The target is ribonuclease H from a eukaryote.

Target sequence: MAPKKSAHIYTDGACSNNGRGEGARAGIGVYWPGNSRNNISEPLSDGRQTNQRAEIIAASEGIKQARSQGYEQVTVYTDSQYVKNAAESWIPNWERSGWSKPVVNRDEFMDLRDSMEGIQVRFEKVPSADNEADPLAKEGARK

Starting minibinder: QYENRFDVLEGMQQSLREIFEALEGGFSPETLRRLERQHAELARAYNRLSARTREEYRSIYEQMANALSALEAAQ

Modelled complex:
Amino acid sequence: MAPKKSAHIYTDGACSNNGRGEGARAGIGVYWPGNSRNNISEPLSDGRQTNQRAEIIAASEGIKQARSQGYEQVTVYTDSQYVKNAAESWIPNWERSGWSKPVVNRDEFMDLRDSMEGIQVRFEKVPSADNEADPLAKEGARK
Amino acid sequence: QYENRFDVLEGMQQSLREIFEALEGGFSPETLRRLERQHAELARAYNRLSARTREEYRSIYEQMANALSALEAAQ
């Protein structure tokens, strides 16, 4: 019997001033250990430029990527307690209520919810210093 | 009551802890009403902070707001 096809990925958001006095610039990073062709390093192209939004989008894009490649399971390593709390607690409660209560970053969280359909997803918290996606997210924010 | 930026930060951190405890262990309607009042006070205090401080505290503020939203949804 073949084991389930499983991926392990790191995701991170970054947000910083570009040093020109122009406002915040955010980016996302997705790191694939042993498969750098899949790595993502992109700017956050529209919407509010915040670290929180970038963290959600990085997670959803990595999960979509794993799902599109036929993975049955994905473990997402993140330093974002915000994303982990949302995935494990907040989204289940919002689903139960039909999303009837106000939600900050609602569209991004709904996209995250959608990305987890059809794939088993686990979130693991790692220290920021151990998040291999951090350089990709910072580079993405500069693009 | 929340008269400086450090009192606001501490208050938001404490509110977030209480909301997580309620999400995990259950809560009474009275507890939810108390947390909602606390949130309203913290939101007013947060909005009186400078724009720079609000940006610095955005992460904890959004976490507190969404955690309360999830608690209300769990009722």
């Amino acid at each position: 019997m073949a084991p389930k096809k499983s991926a392990h990925i790191y995701t991170d958001g970054a947000c910083s001033n570009n040093g020109r006095g122009e406002g915040a610039r955010a980016g996302i990073g997705v790191y694939w250990p042993g498969n750098s062709r899949n790595n993502i390093s992109e700017p956050l192209s529209d919407g509010r430029q915040t670290n929180q939004r970038a963290e959600i989008i990085a997670a959803s894009e990595g999960i979509k990527q794993a799902r599109s490649q036929g993975y049955e399971q994905v473990t997402v390593y993140t330093d974002s307690q915000y994303v982990k709390n949302a995935a494990e607690s907040w989204i289940p409660n919002w689903e139960r209520s039909g999303w009837s209560k106000p939600v900050v970053n609602r569209d991004e969280f709904m996209d995250l919810r959608d990305s987890m359909e059809g794939i088993q997803v686990r979130f693991e918290k790692v220290p920021s210093a151990d998040n291999e996606a951090d350089p990709l997210a910072k580079e993405g924010a500069r693009k | 009551q929340y008269e400086n930026r450090f009192d606001v930060l501490e208050g938001m951190q404490q509110s977030l802890r209480e909301i997580f405890e309620a999400l995990e262990g259950g809560f009474s309607p009275e507890t939810l009403r108390r947390l909602e009042r606390q949130h309203a006070e913290l939101a007013r205090a947060y909005n009186r902070l400078s724009a720079r401080t609000r940006e610095e505290y955005r992460s904890i503020y959004e976490q507190m707001a969404n955690a309360l939203s999830a608690l209300e949804a769990a009722q």

All structures and binding effects described here are computational predictions, not experimental measurements.

## Mutant 1

Q63E and N66D, both in binder helix 3, make predicted binding much weaker than in the starting design. The original Gln63 packs against the target's Tyr82 and Trp90, while Asn66 sits among target Trp90, Trp94 and Val104 and hydrogen-bonds to the Val104 backbone. The mutant cannot be placed reliably, perhaps because burying carboxylates against this largely nonpolar surface is costly.

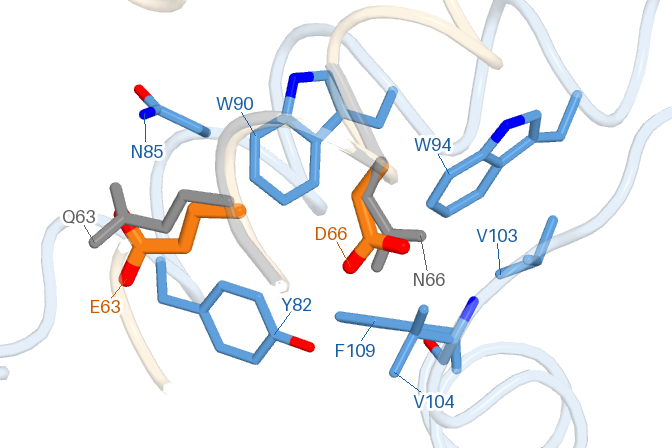
Q63E and N66D overlaid on the starting pose near target Tyr82, Trp90, Trp94 and Val104, with old side chains gray, new ones orange and target residues blue. Only one of the repeated predictions is pictured each time, with dashes for its possible hydrogen bonds; the description keeps to bonds found in a majority of the models.

## Mutant 2

With S59D, Q63M and A73S, predicted binding is stronger. Asp59 stays against target Gln52, now hydrogen-bonding through its own backbone. Met63 keeps the contacts with target Tyr82 and Trp90, offering a greasier side chain to their rings. Ser73 still touches target Asn93 and Trp94 and adds a hydrogen bond to Ser97, although binder Glu62 loses its bond to target Asn105. The mutations share the credit, and this becomes the current lead.

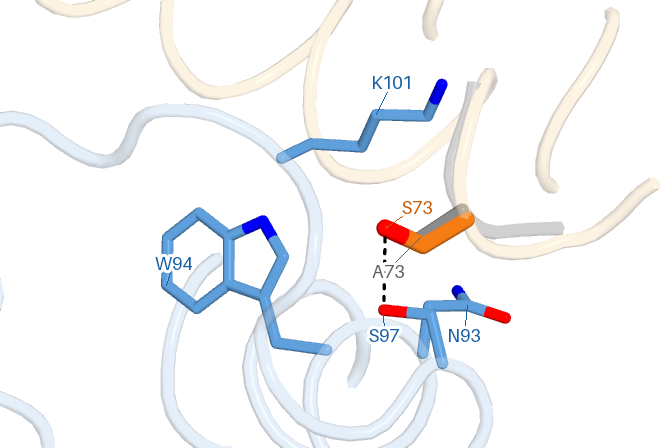
A73S beside target Asn93, Trp94, Ser97 and Lys101.

## Mutant 3

Combining E55S, M63Y and N66M sharply weakens predicted binding. No dependable pose emerges. Binder Glu55 has no stable target contact, so the other mutations are likelier causes. Methionine cannot reproduce Asn66's hydrogen bonds to target Tyr82 and the Val104 backbone, and a rigid tyrosine may fit poorly where Met63 lies.

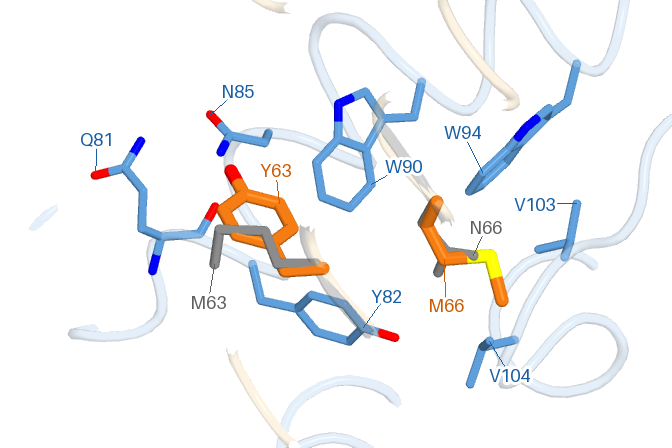
M63Y and N66M overlaid on the current lead's pose near target Tyr82, Trp90, Trp94 and Val104.

## Mutant 4

R58E, N66E and S73R also give far weaker predicted binding. Glu58 should relieve the repulsion between binder Arg58 and target Arg48, but the pose is too uncertain to tell. Glu66 is longer than asparagine and lacks its hydrogen-bond donor, while Arg73 may crowd the site by target Trp94.

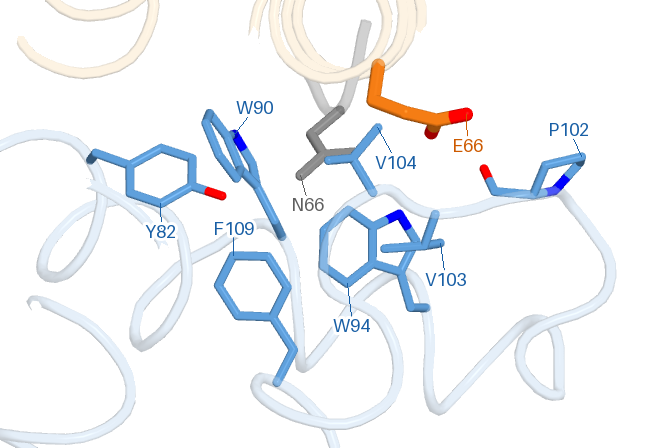
N66E near target Tyr82, Trp90, Trp94 and Val104.

## Mutant 5

Predicted binding is weaker with R58L, A70F and E72A. Leu58 removes the positive charge near target Arg48 and rests on Thr50, and Ala72 still touches target Lys101. Phe70 extends the old contact with target Trp90 to Ser89 and Asn93. However, binder Ala67 leaves target Trp90 and binder Ser73 stops packing on target Asn93 and Trp94, suggesting that the large ring props the helix away.

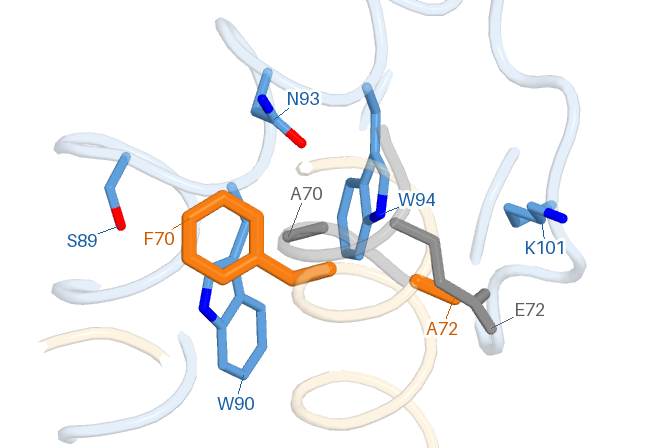
A70F and E72A near target Ser89, Trp90, Asn93, Trp94 and Lys101.

## Mutant 6

E55K, M63L and S73D leave predicted binding much weaker. The model finds no convincing placement. Leucine is nonpolar like Met63, but its branch may fit target Tyr82 and Trp90 less well. Asp73 adds charge beside target Trp94, and Lys55 reverses a charge that has no steady partner. Their effects cannot be separated.

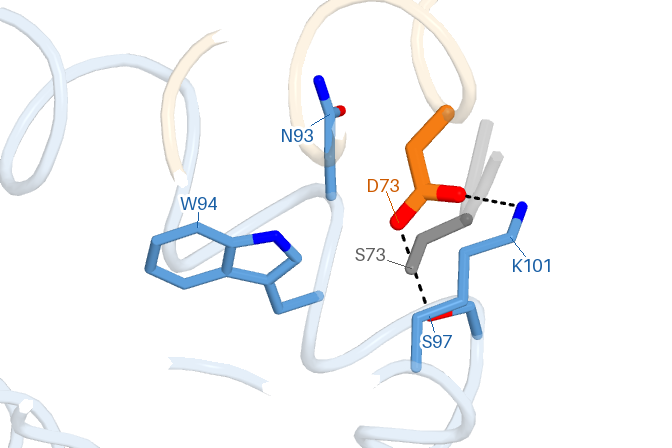
S73D beside target Asn93, Trp94, Ser97 and Lys101.

## Mutant 7

The mutant carrying L23F, E62D and A67D has weaker predicted binding. Phe23, in helix 1, only grazes the target, as the leucine does. Asp62 keeps touching target Val104 but loses the salt bridge to Arg48, probably because it is too short. Asp67 gains a hydrogen bond to target Trp90, which may not repay the cost of putting a charge against that ring.

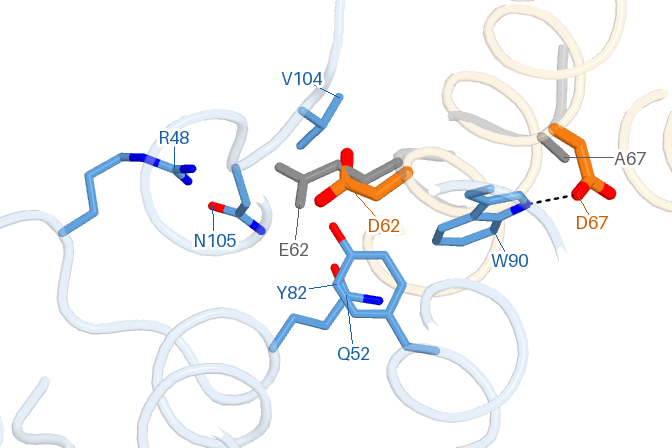
E62D and A67D with target Arg48, Trp90 and Val104.

## Mutant 8

R58Q together with A67V weakens predicted binding. Gln58 removes the repulsion with target Arg48 and only brushes it and Thr50. Val67 packs on target Trp90 just as alanine does. The contacts do not explain the loss, though valine's branched side chain is generally less suited to a helix.

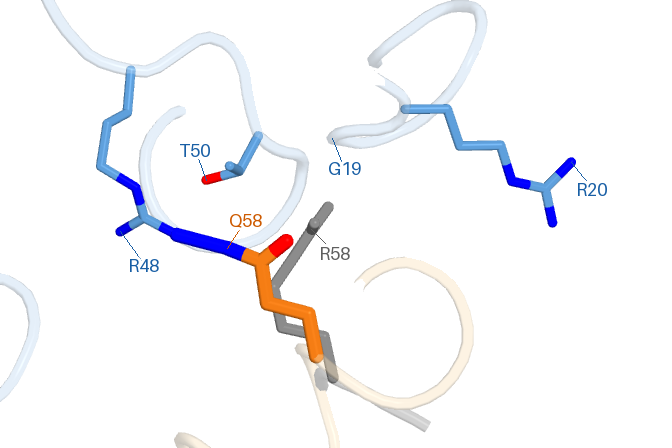
R58Q near target Gly19, Arg20, Arg48 and Thr50.

## Mutant 9

With F20D, T53S and E55D, predicted binding becomes much stronger. Binder Phe20, in helix 1, only skims target Asn85, and Asp20 lightly touches Asn85 and Trp90. Ser53 stays out of contact, while Asp55 comes just within reach of target Arg20, an opposite charge. Binder Met63 gains contact with target Gln81, and binder Ala74 with target Asn93. These modest changes do not fully explain so large a gain. All three mutations pass into the current lead.

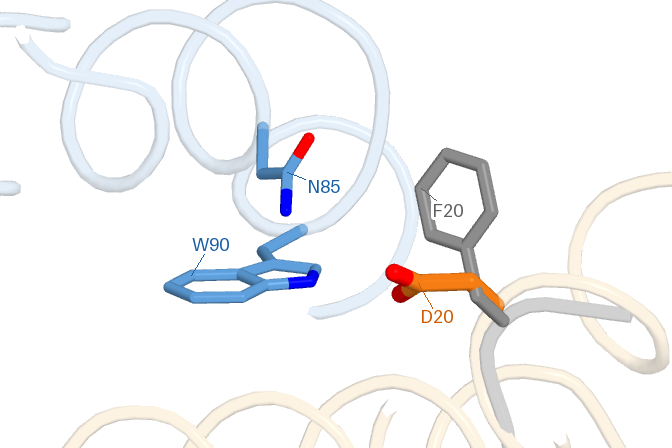
F20D near target Asn85 and Trp90.

## Mutant 10

D20G, S69G and A74L make predicted binding far weaker. The binder's position becomes uncertain. In the current lead, Ser69 packs against target Trp94 and hydrogen-bonds to both it and the Pro102 backbone, and glycine has no side chain to do this. The glycines may also loosen their helices, and Leu74 adds bulk by target Asn93.

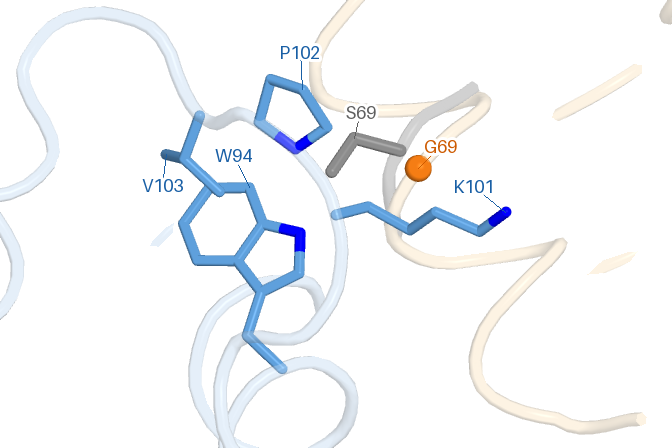
S69G beside target Trp94, Lys101, Pro102 and Val103.

## Mutant 11

Predicted binding is much weaker for L23R, S69D and A74T. Again there is no trustworthy pose. Unlike serine, Asp69 cannot donate a side-chain hydrogen bond to the backbone carbonyl of target Pro102 and may be repelled by it. Arg23 and Thr74, both at positions near target Asn93, could also contribute.

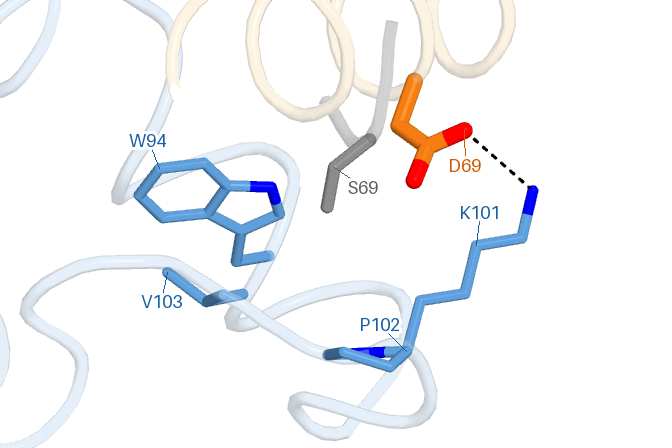
S69D beside target Trp94, Lys101, Pro102 and Val103.

## Mutant 12

L16F and R58L strengthen predicted binding. Phe16 brings a helix 1 position into light contact with target Asn85 and Trp90. Leu58 removes the repulsion with target Arg48 and grazes Asn18, Gly19 and Thr50. Binder Asp59 gains a hydrogen bond to target Asn51, while binder Met63 leaves target Trp90. Charge relief may help, but it does not guarantee a gain, since mutants 5 and 8 have it too. This is now the current lead.

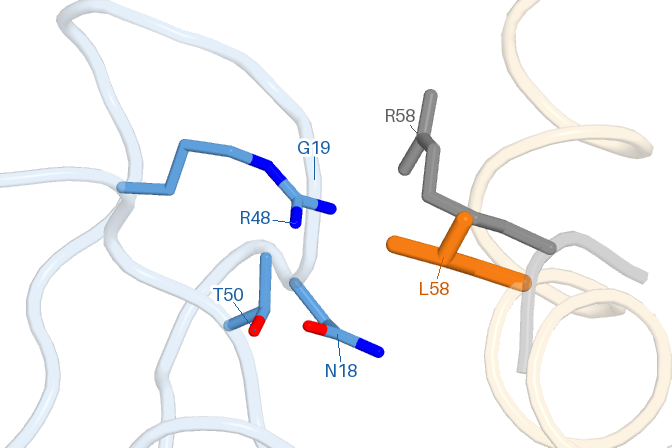
R58L near target Asn18, Gly19, Arg48 and Thr50.

## Mutant 13

Introducing L23Y, L58N and S69M greatly weakens predicted binding. Tyr23 turns a glancing contact into packing on target Ser89 and Trp90 and a hydrogen bond to Asn93, while Asn58 only brushes target Arg48. Met69 lies along the target's Lys101–Val103 loop, giving up serine's hydrogen bonds to Trp94 and Pro102. Binder Ser73 also leaves target Trp94. The new contacts apparently cannot replace this close polar fit.

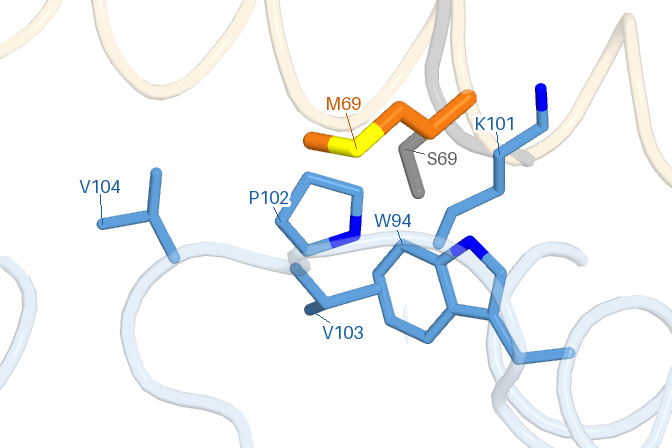
S69M beside target Trp94 and the loop from Lys101 to Val104.

## Mutant 14

G25E, L58M and S73A leave predicted binding about the same. Position 25 remains away from the target, and Met58 settles on target Thr50. Ala73 keeps the packing on target Asn93 and Trp94 without the hydrogen bond to Ser97, and binder Ala70 gains contact with Trp94. That bond therefore seems dispensable here. The current lead is retained.

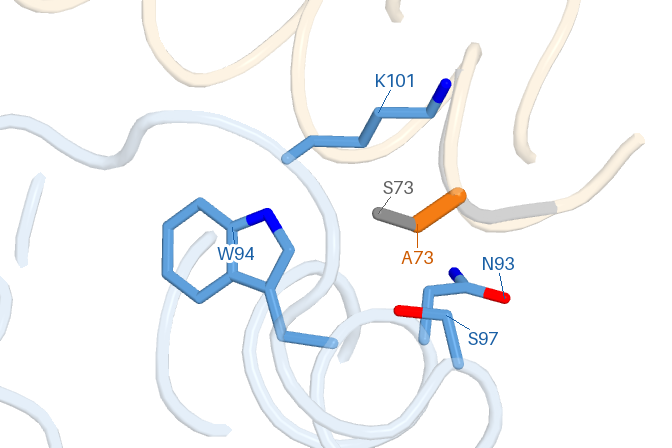
S73A beside target Asn93, Trp94, Ser97 and Lys101.

## Mutant 15

With F16L, D20N and S73D, predicted binding is far weaker. Leu16 keeps only a light touch on target Trp90, and Asn20 hydrogen-bonds to that residue. Asp73 bonds to target Ser97 and forms a salt bridge with Lys101 but leaves Trp94. Meanwhile, binder Ser69 loses its packing on target Trp94 and its bond to the Pro102 backbone. The new bridge may come at the expense of the fit around Ser69.

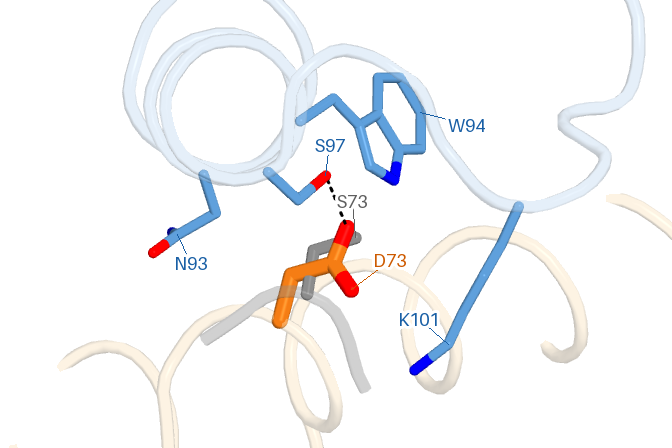
S73D with target Asn93, Trp94, Ser97 and Lys101.

## Mutant 16

L58E and M63E produce much weaker predicted binding. Glu58 turns a light contact with target Arg48 into a salt bridge. Glu63 keeps touching target Tyr82 but loses Gln81, and binder Asp59 loses its bond to target Asn51. As in mutant 1, a charge against Tyr82 is a plausible cause, though neither mutant tests it alone.

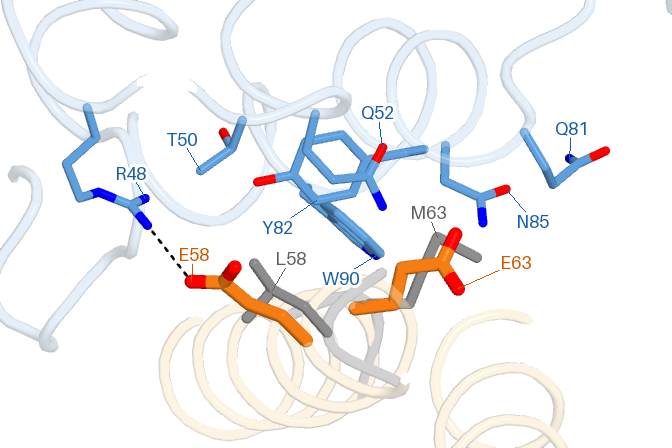
L58E and M63E with target Arg48, Thr50, Gln81 and Tyr82.

## Mutant 17

Predicted binding is essentially unchanged by D59N, E62M and E72A. Asn59 hydrogen-bonds to target Gln52 but drops aspartate's bonds to Asn18 and Asn51. Met62 gives up the salt bridge to target Arg48 and packs on Gln52 and Tyr82 as well as Val104, which may compensate. Ala72 still touches target Lys101. The current lead stays in place.

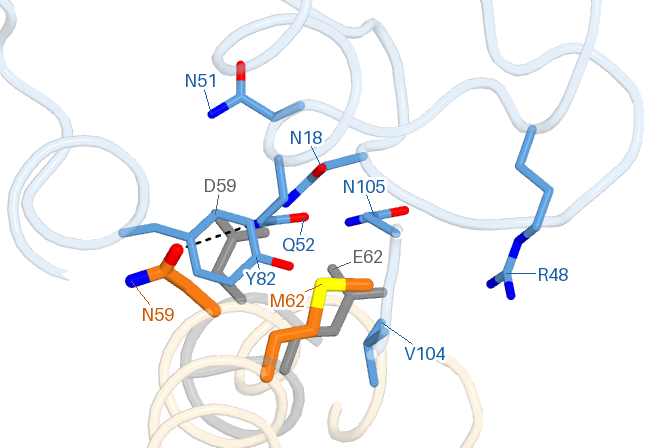
D59N and E62M with target Asn18, Arg48, Asn51, Gln52, Tyr82 and Val104.

## The resulting design

Mutant 12 is the best overall, with a confidently modelled interface and much stronger predicted binding than the starting design. It carries L16F, F20D, T53S, E55D, R58L, S59D, Q63M and A73S.

Final sequence: QYENRFDVLEGMQQSFREIDEALEGGFSPETLRRLERQHAELARAYNRLSARSRDEYLDIYEMMANALSALESAQ

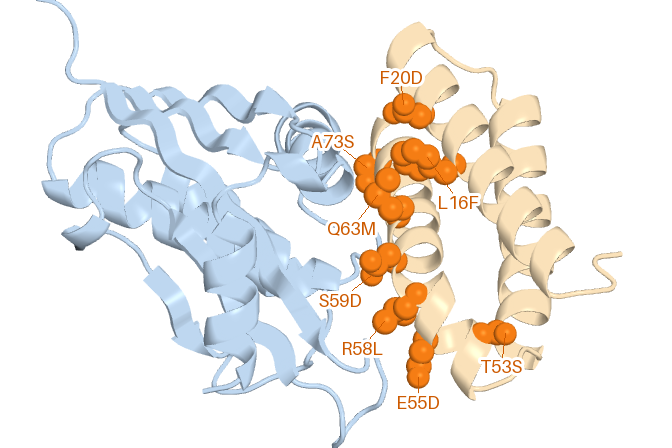
The final complex, with the target pale blue, the binder pale orange and side chains that differ from the start as orange spheres.

## What the target wants

The predictions favor a binder whose helix 3 lies close against target Tyr82, Trp90, Trp94 and the Lys101–Val104 loop. Binder Asn66 and Ser69 supply compact side chains that hydrogen-bond to these aromatics and the loop backbone. Every mutant replacing either has far weaker predicted binding, though always alongside other mutations. Around them, the preference is for flexible, nonpolar methionine at 63, alanine at 67 and 70, and serine or alanine at 73.

Toward the target's arginines, the favored design pairs binder Asp55 with target Arg20 and binder Glu62 with target Arg48, while binder Asp59 bonds to target Asn18, Asn51 and Gln52. This end appears more forgiving, accepting Asn59 and Met62 together, and either leucine or methionine at 58. In helix 1, Phe16 and Asp20 accompany predicted gains despite making little contact.

The predictions argue against acidic residues at binder positions 63, 66, 67, 69 and 73, and against bulk at 69 and 70. An added salt bridge or hydrogen bond seems a poor trade if it disturbs the fit around the target's tryptophans.